# Fitting an antibody to a DUF2188 protein

The target, a bacterial DUF2188 domain-containing protein, poses a problem of mixed chemistry. Its strands display greasy side chains beside charged ones, so a binder must cover the first kind without stranding the second.

Target sequence: MVSDAVELFVLRNGDRWTVMSDGIVRGRFDYKIDAEEAAIRMAKGARAKGRPSGVMSPDGGSQMRQVWPN

Starting antibody Fv: VH: QVQLQESGPGLVKPSETLSLTCAVSGYSISRLLFSGWIRQPPGKGLEWIGSILLTGTTYYNPSLKSRVTISVDTSKNQFSLKLSSVTAADTAVYYCAGIGVDNPLVINWGQGTLVTVSS VL: QSVLTQPPSVSAAPGQKVTISCSGSSSNIGRLVISWYQQLPGTAPKLLIYDNNKRASGIPDRFSGSKSGTSATLGITGLQTGDEADYYCGTLNLIEPGVFGGGTKLEIK

All structures and binding effects here are computed estimates that would need experimental confirmation. Numbering runs sequentially along each chain. Binder residues are marked heavy or light, and all others belong to the target.

Each mutant is built on and compared with the working design, the best so far. Substitutions come in pairs, so neither alone can take the credit or blame.

## The central face and its rim

Problem: Does phenylalanine in place of both heavy Leu33 and light Leu32 improve predicted binding, or is it a liability?

Solution: It improves predicted binding, and both substitutions enter the working design. Heavy Leu33 reaches only Phe9, whereas the ring also covers Leu11 and Met20, plausibly burying more greasy surface. Light Phe32 keeps the Ile24 contact, and heavy Val101 gains a backbone hydrogen bond with Arg12.

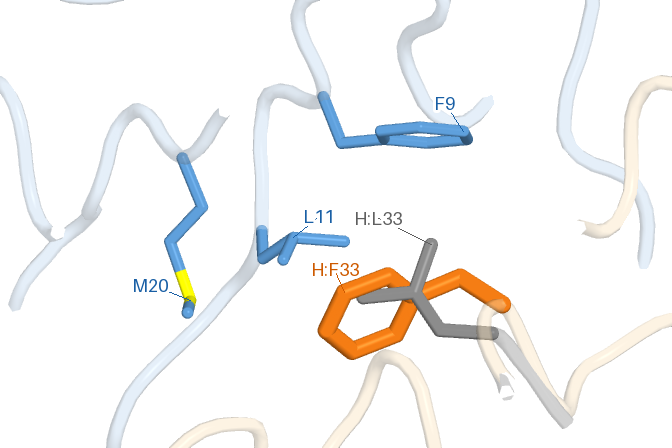
Phenylalanine in place of heavy Leu33 near Phe9, Leu11 and Met20, with the old side chain gray, the new one orange and target residues blue. These views use one predicted model apiece and draw its polar contacts as dashes; the text follows the consensus of the predictions, so the two can differ.

Problem: Characterise the predicted outcome of phenylalanine in place of heavy Leu53 and leucine in place of light Val33.

Solution: Impaired binding, by prediction. Light Leu33 settles against Val25, but heavy Phe53 keeps only Phe9, losing leucine's contact with Glu7. The backbone bond to Arg12 also goes. A bulky ring may fit poorly beside the carboxylate.

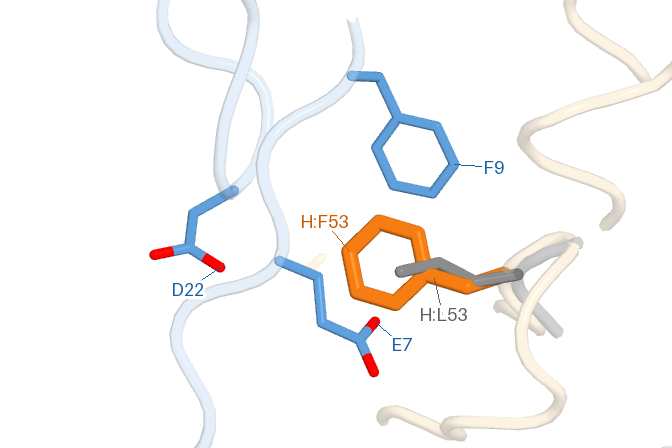
Phenylalanine in place of heavy Leu53, with Glu7, Phe9 and Asp22.

Problem: With tyrosine in place of heavy Pro104 and asparagine in place of light Ile95, does the mutant hold the target more tightly?

Solution: Seemingly not; its predicted grip loosens greatly, and no reliable binding position emerges. The proline rests on Leu11, Arg12 and Asn13, and the isoleucine on Asp22. Losing proline's compact, rigid ring may unsettle the loop.

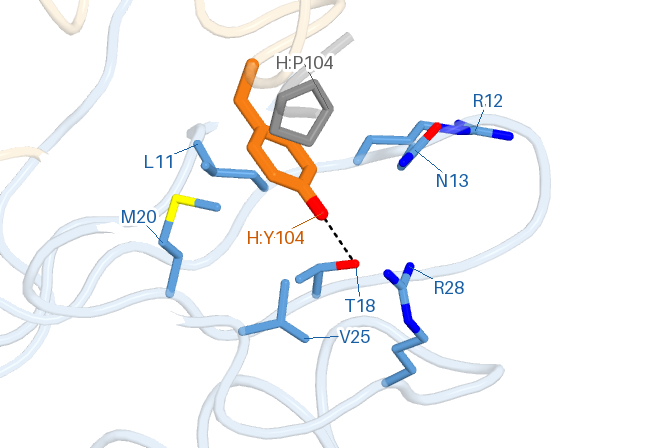
Tyrosine in place of heavy Pro104, with Leu11, Arg12, Asn13, Thr18, Met20, Val25 and Arg28.

Problem: Sort serine in place of heavy Leu53, with tyrosine in place of heavy Gly100, into a bin: stronger binder, weaker binder or no change.

Solution: A stronger predicted binder, and the new working design. Leucine merely leans on Glu7 and Phe9, while serine hydrogen-bonds to Glu7, as heavy Tyr59 now does too. Hydroxyls probably suit this carboxylate better than hydrocarbon does. Heavy position 100 makes no lasting contact before or after.

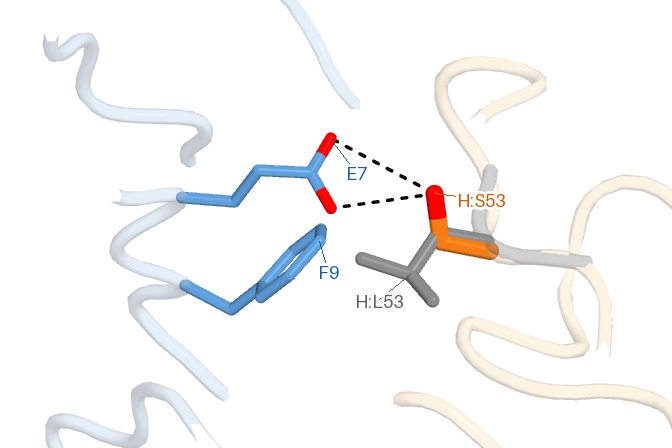
Serine in place of heavy Leu53, with Glu7 and Phe9.

## Around Arg12 and Met64

Problem: Do arginine in place of heavy Asp102 and aspartate in place of heavy Pro104 help or hinder?

Solution: They are a severe predicted liability, leaving the complex without a dependable model. Heavy Asp102 grazes Arg12, so arginine there could bring like charges together. The incoming aspartate also replaces proline's packing on Leu11 and Asn13 with a charge that may be costly to bury.

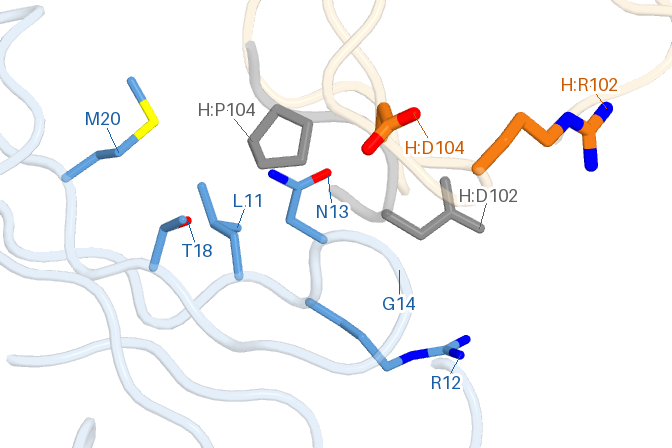
Aspartate in place of heavy Pro104 and arginine in place of heavy Asp102, laid onto the earlier design's pose near Leu11, Arg12 and Asn13.

Problem: What is the predicted outcome of isoleucine in place of heavy Leu54 and serine in place of heavy Asp102?

Solution: Greatly impaired predicted binding. Isoleucine still meets Phe9 and Met64, and serine still only grazes Arg12. However, heavy Ser53 loses its Glu7 bond and light Phe32 its Gly23 contact. Those losses, or removing an acid near Arg12, may contribute.

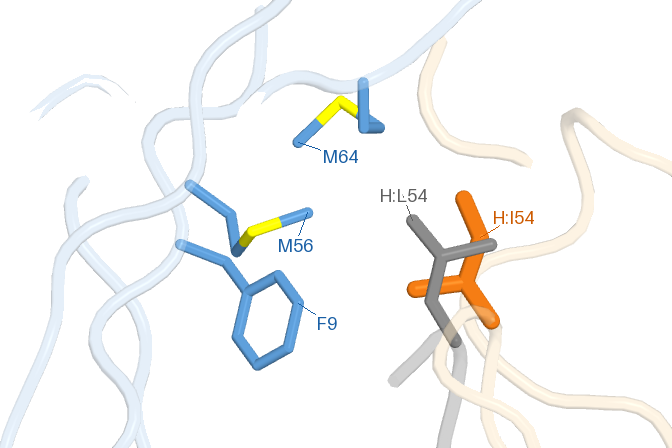
Isoleucine in place of heavy Leu54, with Phe9, Met56 and Met64.

Problem: Does the grip tighten with phenylalanine in place of heavy Leu105 and proline in place of light Ala56?

Solution: Seemingly not; the modelled grip is far looser. Where leucine touches Met20, the ring adds Asn13, Thr18, Val25 and Arg28, while light position 56 stays clear of the target. The contacts do not explain the drop.

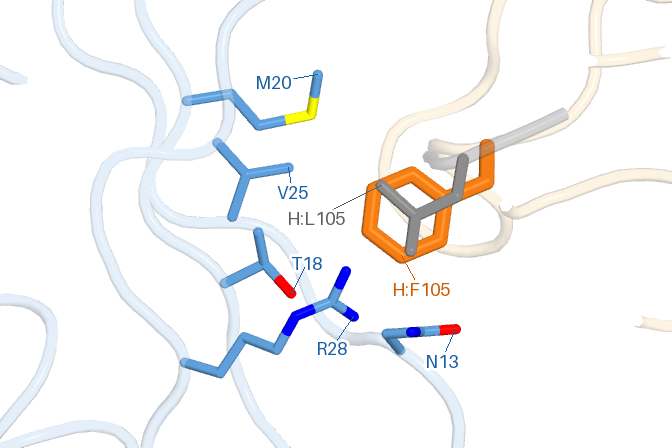
Phenylalanine in place of heavy Leu105, with Asn13, Thr18, Met20, Val25 and Arg28.

Problem: Stronger, weaker or unchanged: valine in place of heavy Leu54 with tyrosine in place of heavy Val101?

Solution: Stronger, as predicted here, so both join the working design. Heavy Val54 adds Met56 to its Phe9 and Met64 contacts. Heavy Tyr101 gives up Leu11 but keeps Met64 and the Arg12 backbone bond. It also reaches Pro58 and Gln63 and hydrogen-bonds to the backbone of Gly61 and Ser62, suggesting that this target loop welcomes a broad ring.

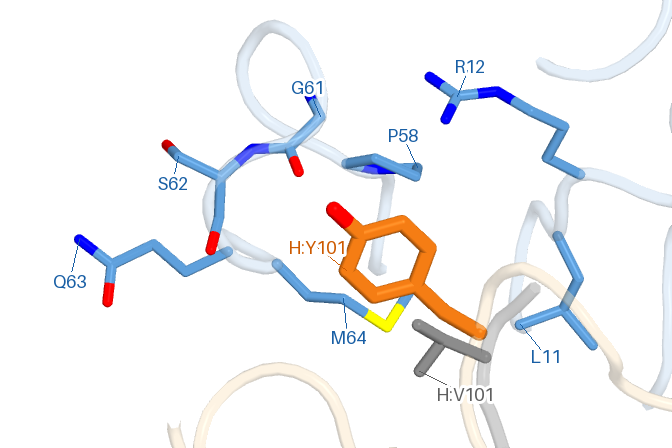
Tyrosine in place of heavy Val101, with Leu11, Arg12, Pro58, Gly61, Ser62, Gln63 and Met64.

## From Glu7 across to Ile24

Problem: Are tyrosine in place of heavy Phe33 and glutamate in place of heavy Thr57 an improvement or a liability?

Solution: A large predicted liability, with no trustworthy docked arrangement. Tyrosine brings a hydroxyl toward the greasy Phe9 and Leu11, and glutamate replaces a hydrogen-bond partner of Glu7 with a like charge. Either could be harmful.

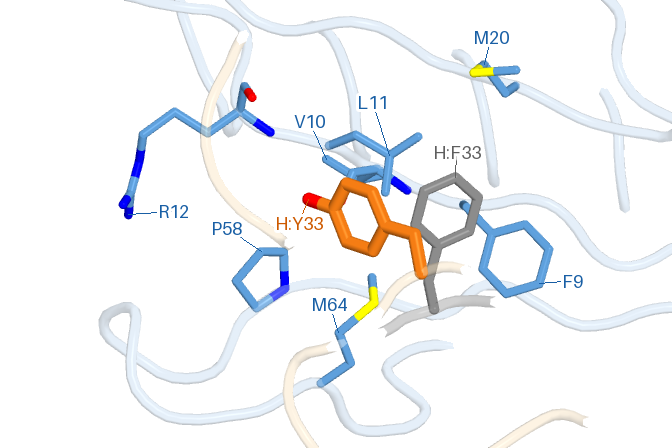
Tyrosine in place of heavy Phe33, laid onto the earlier design's pose near Phe9, Leu11 and Met20.

Problem: Characterise the effect of serine in place of heavy Asn103 and isoleucine in place of heavy Leu105.

Solution: Predicted binding is impaired. Both original residues only skim the target. Serine now meets Asn13 and bonds to the backbone of Arg12 and Gly14, while isoleucine reaches Leu11. But heavy Pro104 loses Leu11 and heavy Thr57 its Glu7 bond, perhaps outweighing the gains.

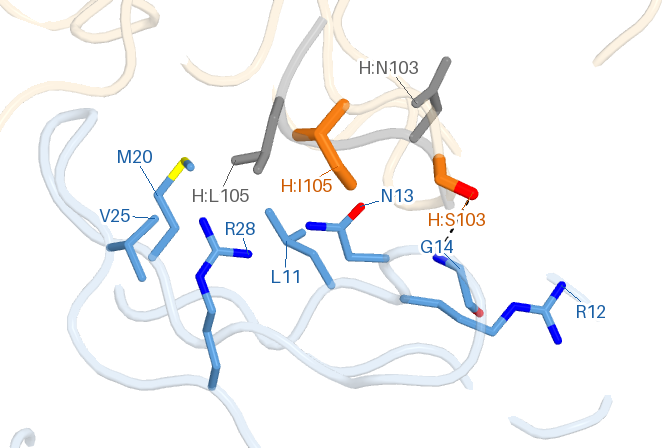
Isoleucine in place of heavy Leu105 and serine in place of heavy Asn103, near Leu11, Arg12, Asn13 and Gly14.

Problem: Does a mutant with serine in place of light Arg31 and phenylalanine in place of light Leu92 hold on more tightly?

Solution: Seemingly not; its computed hold is much weaker. Serine keeps Ile24 and removes a like charge near Arg26. Yet light Phe92 abandons leucine's Met20 contact and just brushes Gly23, while heavy Phe34 loses Phe9 and heavy Val54 loses Met56. Poorer greasy packing may be the cost.

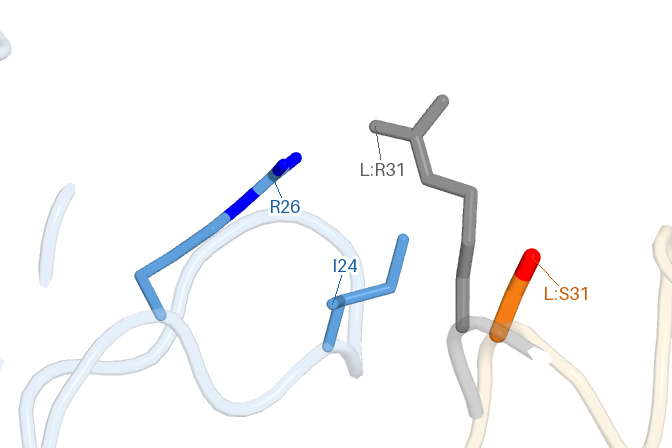
Serine in place of light Arg31, with Ile24 and Arg26.

Problem: Which bin fits serine in place of heavy Thr55 with alanine in place of heavy Leu105: stronger, weaker or no change?

Solution: A much weaker predicted binder. Serine keeps the Glu7 bond and Met56 contact, though it no longer packs against Glu7. Alanine loses leucine's glancing contacts, and light Leu92 leaves Met20. Heavy Leu105 may support its neighbours more than its own contacts suggest.

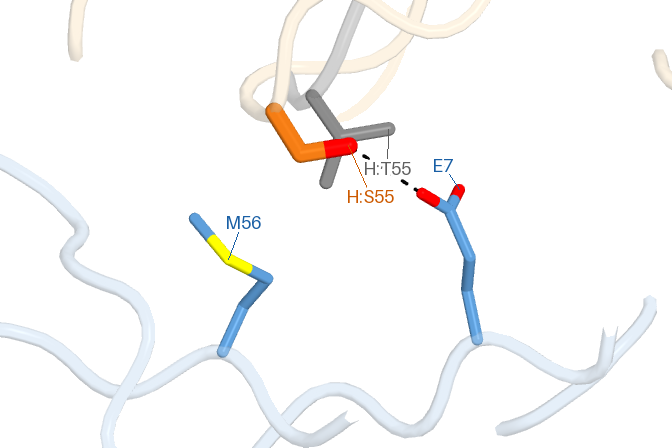
Serine in place of heavy Thr55, with Glu7 and Met56.

## The heavy CDR2 and CDR3 loops and light CDR1

Problem: Do methionine in place of heavy Val54 and asparagine in place of heavy Thr57 improve binding?

Solution: They are a predicted liability. Methionine keeps Phe9, Met56 and Met64. Asparagine keeps the Glu7 bond and takes over packing there from heavy Thr55. Such similar contacts leave the decline unexplained.

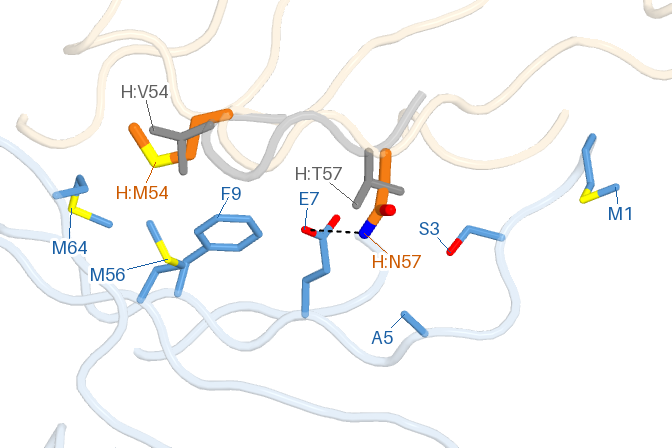
Methionine in place of heavy Val54 and asparagine in place of heavy Thr57, near Glu7, Phe9, Met56 and Met64.

Problem: What outcome follows glutamine in place of heavy Ile99 and phenylalanine in place of heavy Tyr101?

Solution: Improved predicted binding, and both carry into the working design. Glutamine brushes Met20, where isoleucine has no steady contact. Phenylalanine loses the bonds to Gly61 and Ser62 but packs against Pro58, Ser62, Gln63 and Met64, retaining the Arg12 backbone bond. The ring thus seems to matter more than the hydroxyl. Heavy Thr57 also releases Glu7, and heavy Val54 leaves Met64.

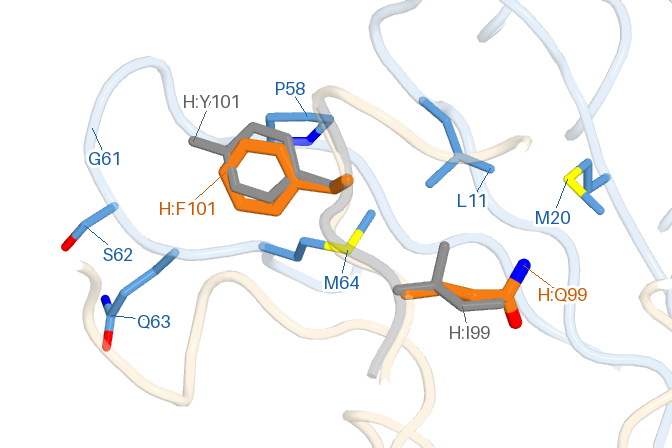
Phenylalanine in place of heavy Tyr101 and glutamine in place of heavy Ile99, near Met20, Pro58, Ser62, Gln63 and Met64.

Problem: Is the hold tighter with asparagine in place of heavy Thr55 and glutamine in place of light Arg31?

Solution: Seemingly not; the predicted grip stays similar, and the working design stands. Asparagine preserves the Glu7 bond and Met56 contact. Glutamine stays on Ile24 and removes the like charge near Arg26, with no evident net benefit.

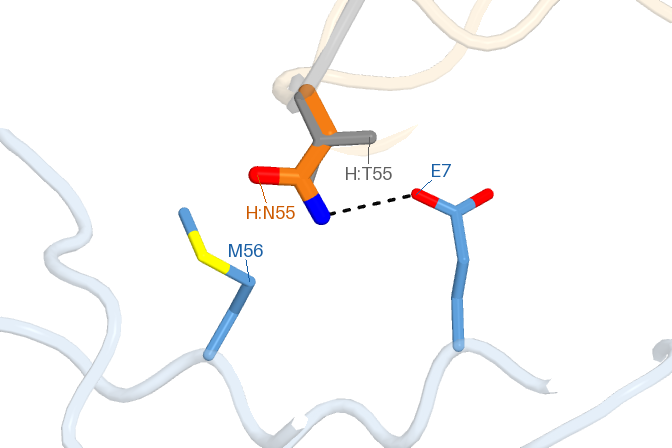
Asparagine in place of heavy Thr55, with Glu7 and Met56.

Problem: Sort lysine in place of heavy Leu105, with valine in place of light Phe32, as stronger, weaker or unchanged.

Solution: Far weaker by prediction, with no credible placement on the target. Lysine would put a positive charge near Met20, Val25 and Arg28, and valine may be too short to replace the ring on Gly23 and Ile24.

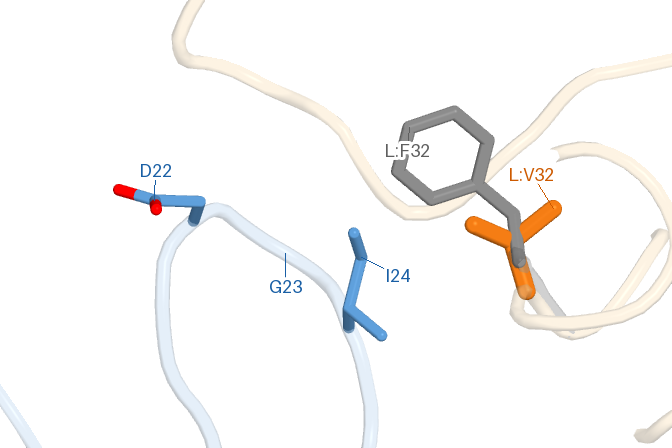
Valine in place of light Phe32, with Asp22, Gly23 and Ile24.

## The whole interface

The best design is the mutant that introduces heavy Gln99 and Phe101. It also carries heavy Phe33, Ser53, Val54 and Tyr100, and light Phe32. Its interface is confidently modelled, and it is predicted to bind far better than the start.

Final sequence: VH: QVQLQESGPGLVKPSETLSLTCAVSGYSISRLFFSGWIRQPPGKGLEWIGSISVTGTTYYNPSLKSRVTISVDTSKNQFSLKLSSVTAADTAVYYCAGQYFDNPLVINWGQGTLVTVSS VL: QSVLTQPPSVSAAPGQKVTISCSGSSSNIGRFVISWYQQLPGTAPKLLIYDNNKRASGIPDRFSGSKSGTSATLGITGLQTGDEADYYCGTLNLIEPGVFGGGTKLEIK

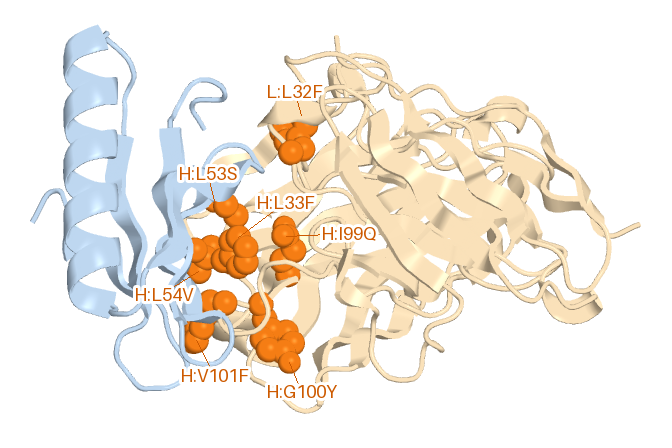
The final complex, with the target pale blue, the binder pale orange and side chains that differ from the start as orange spheres.

The predictions favor nonpolar cover for the central face: heavy Phe33 and Phe34 on Phe9, heavy Val54 on Phe9 and Met56, and compact heavy Pro104 on Leu11. They favor aromatic rings at heavy 101, against Pro58 and Ser62 to Met64, and at light 32, against Gly23 and Ile24. Leucine appears best kept at light 92, on Met20, and at heavy 105.

For the charges, the models favor neutral hydrogen-bond donors around Glu7, at heavy 53, 55 and 59. Acids meet the arginines, with heavy Asp102 pairing with Arg12 and light Asp51 with Arg28, while heavy 101 holds the Arg12 backbone.

Within the limits of paired substitutions, the predictions argue against bulk at heavy 53, a hydroxyl at heavy 33, replacing heavy Pro104 or Leu105, and adding like charges beside Glu7 or Arg12.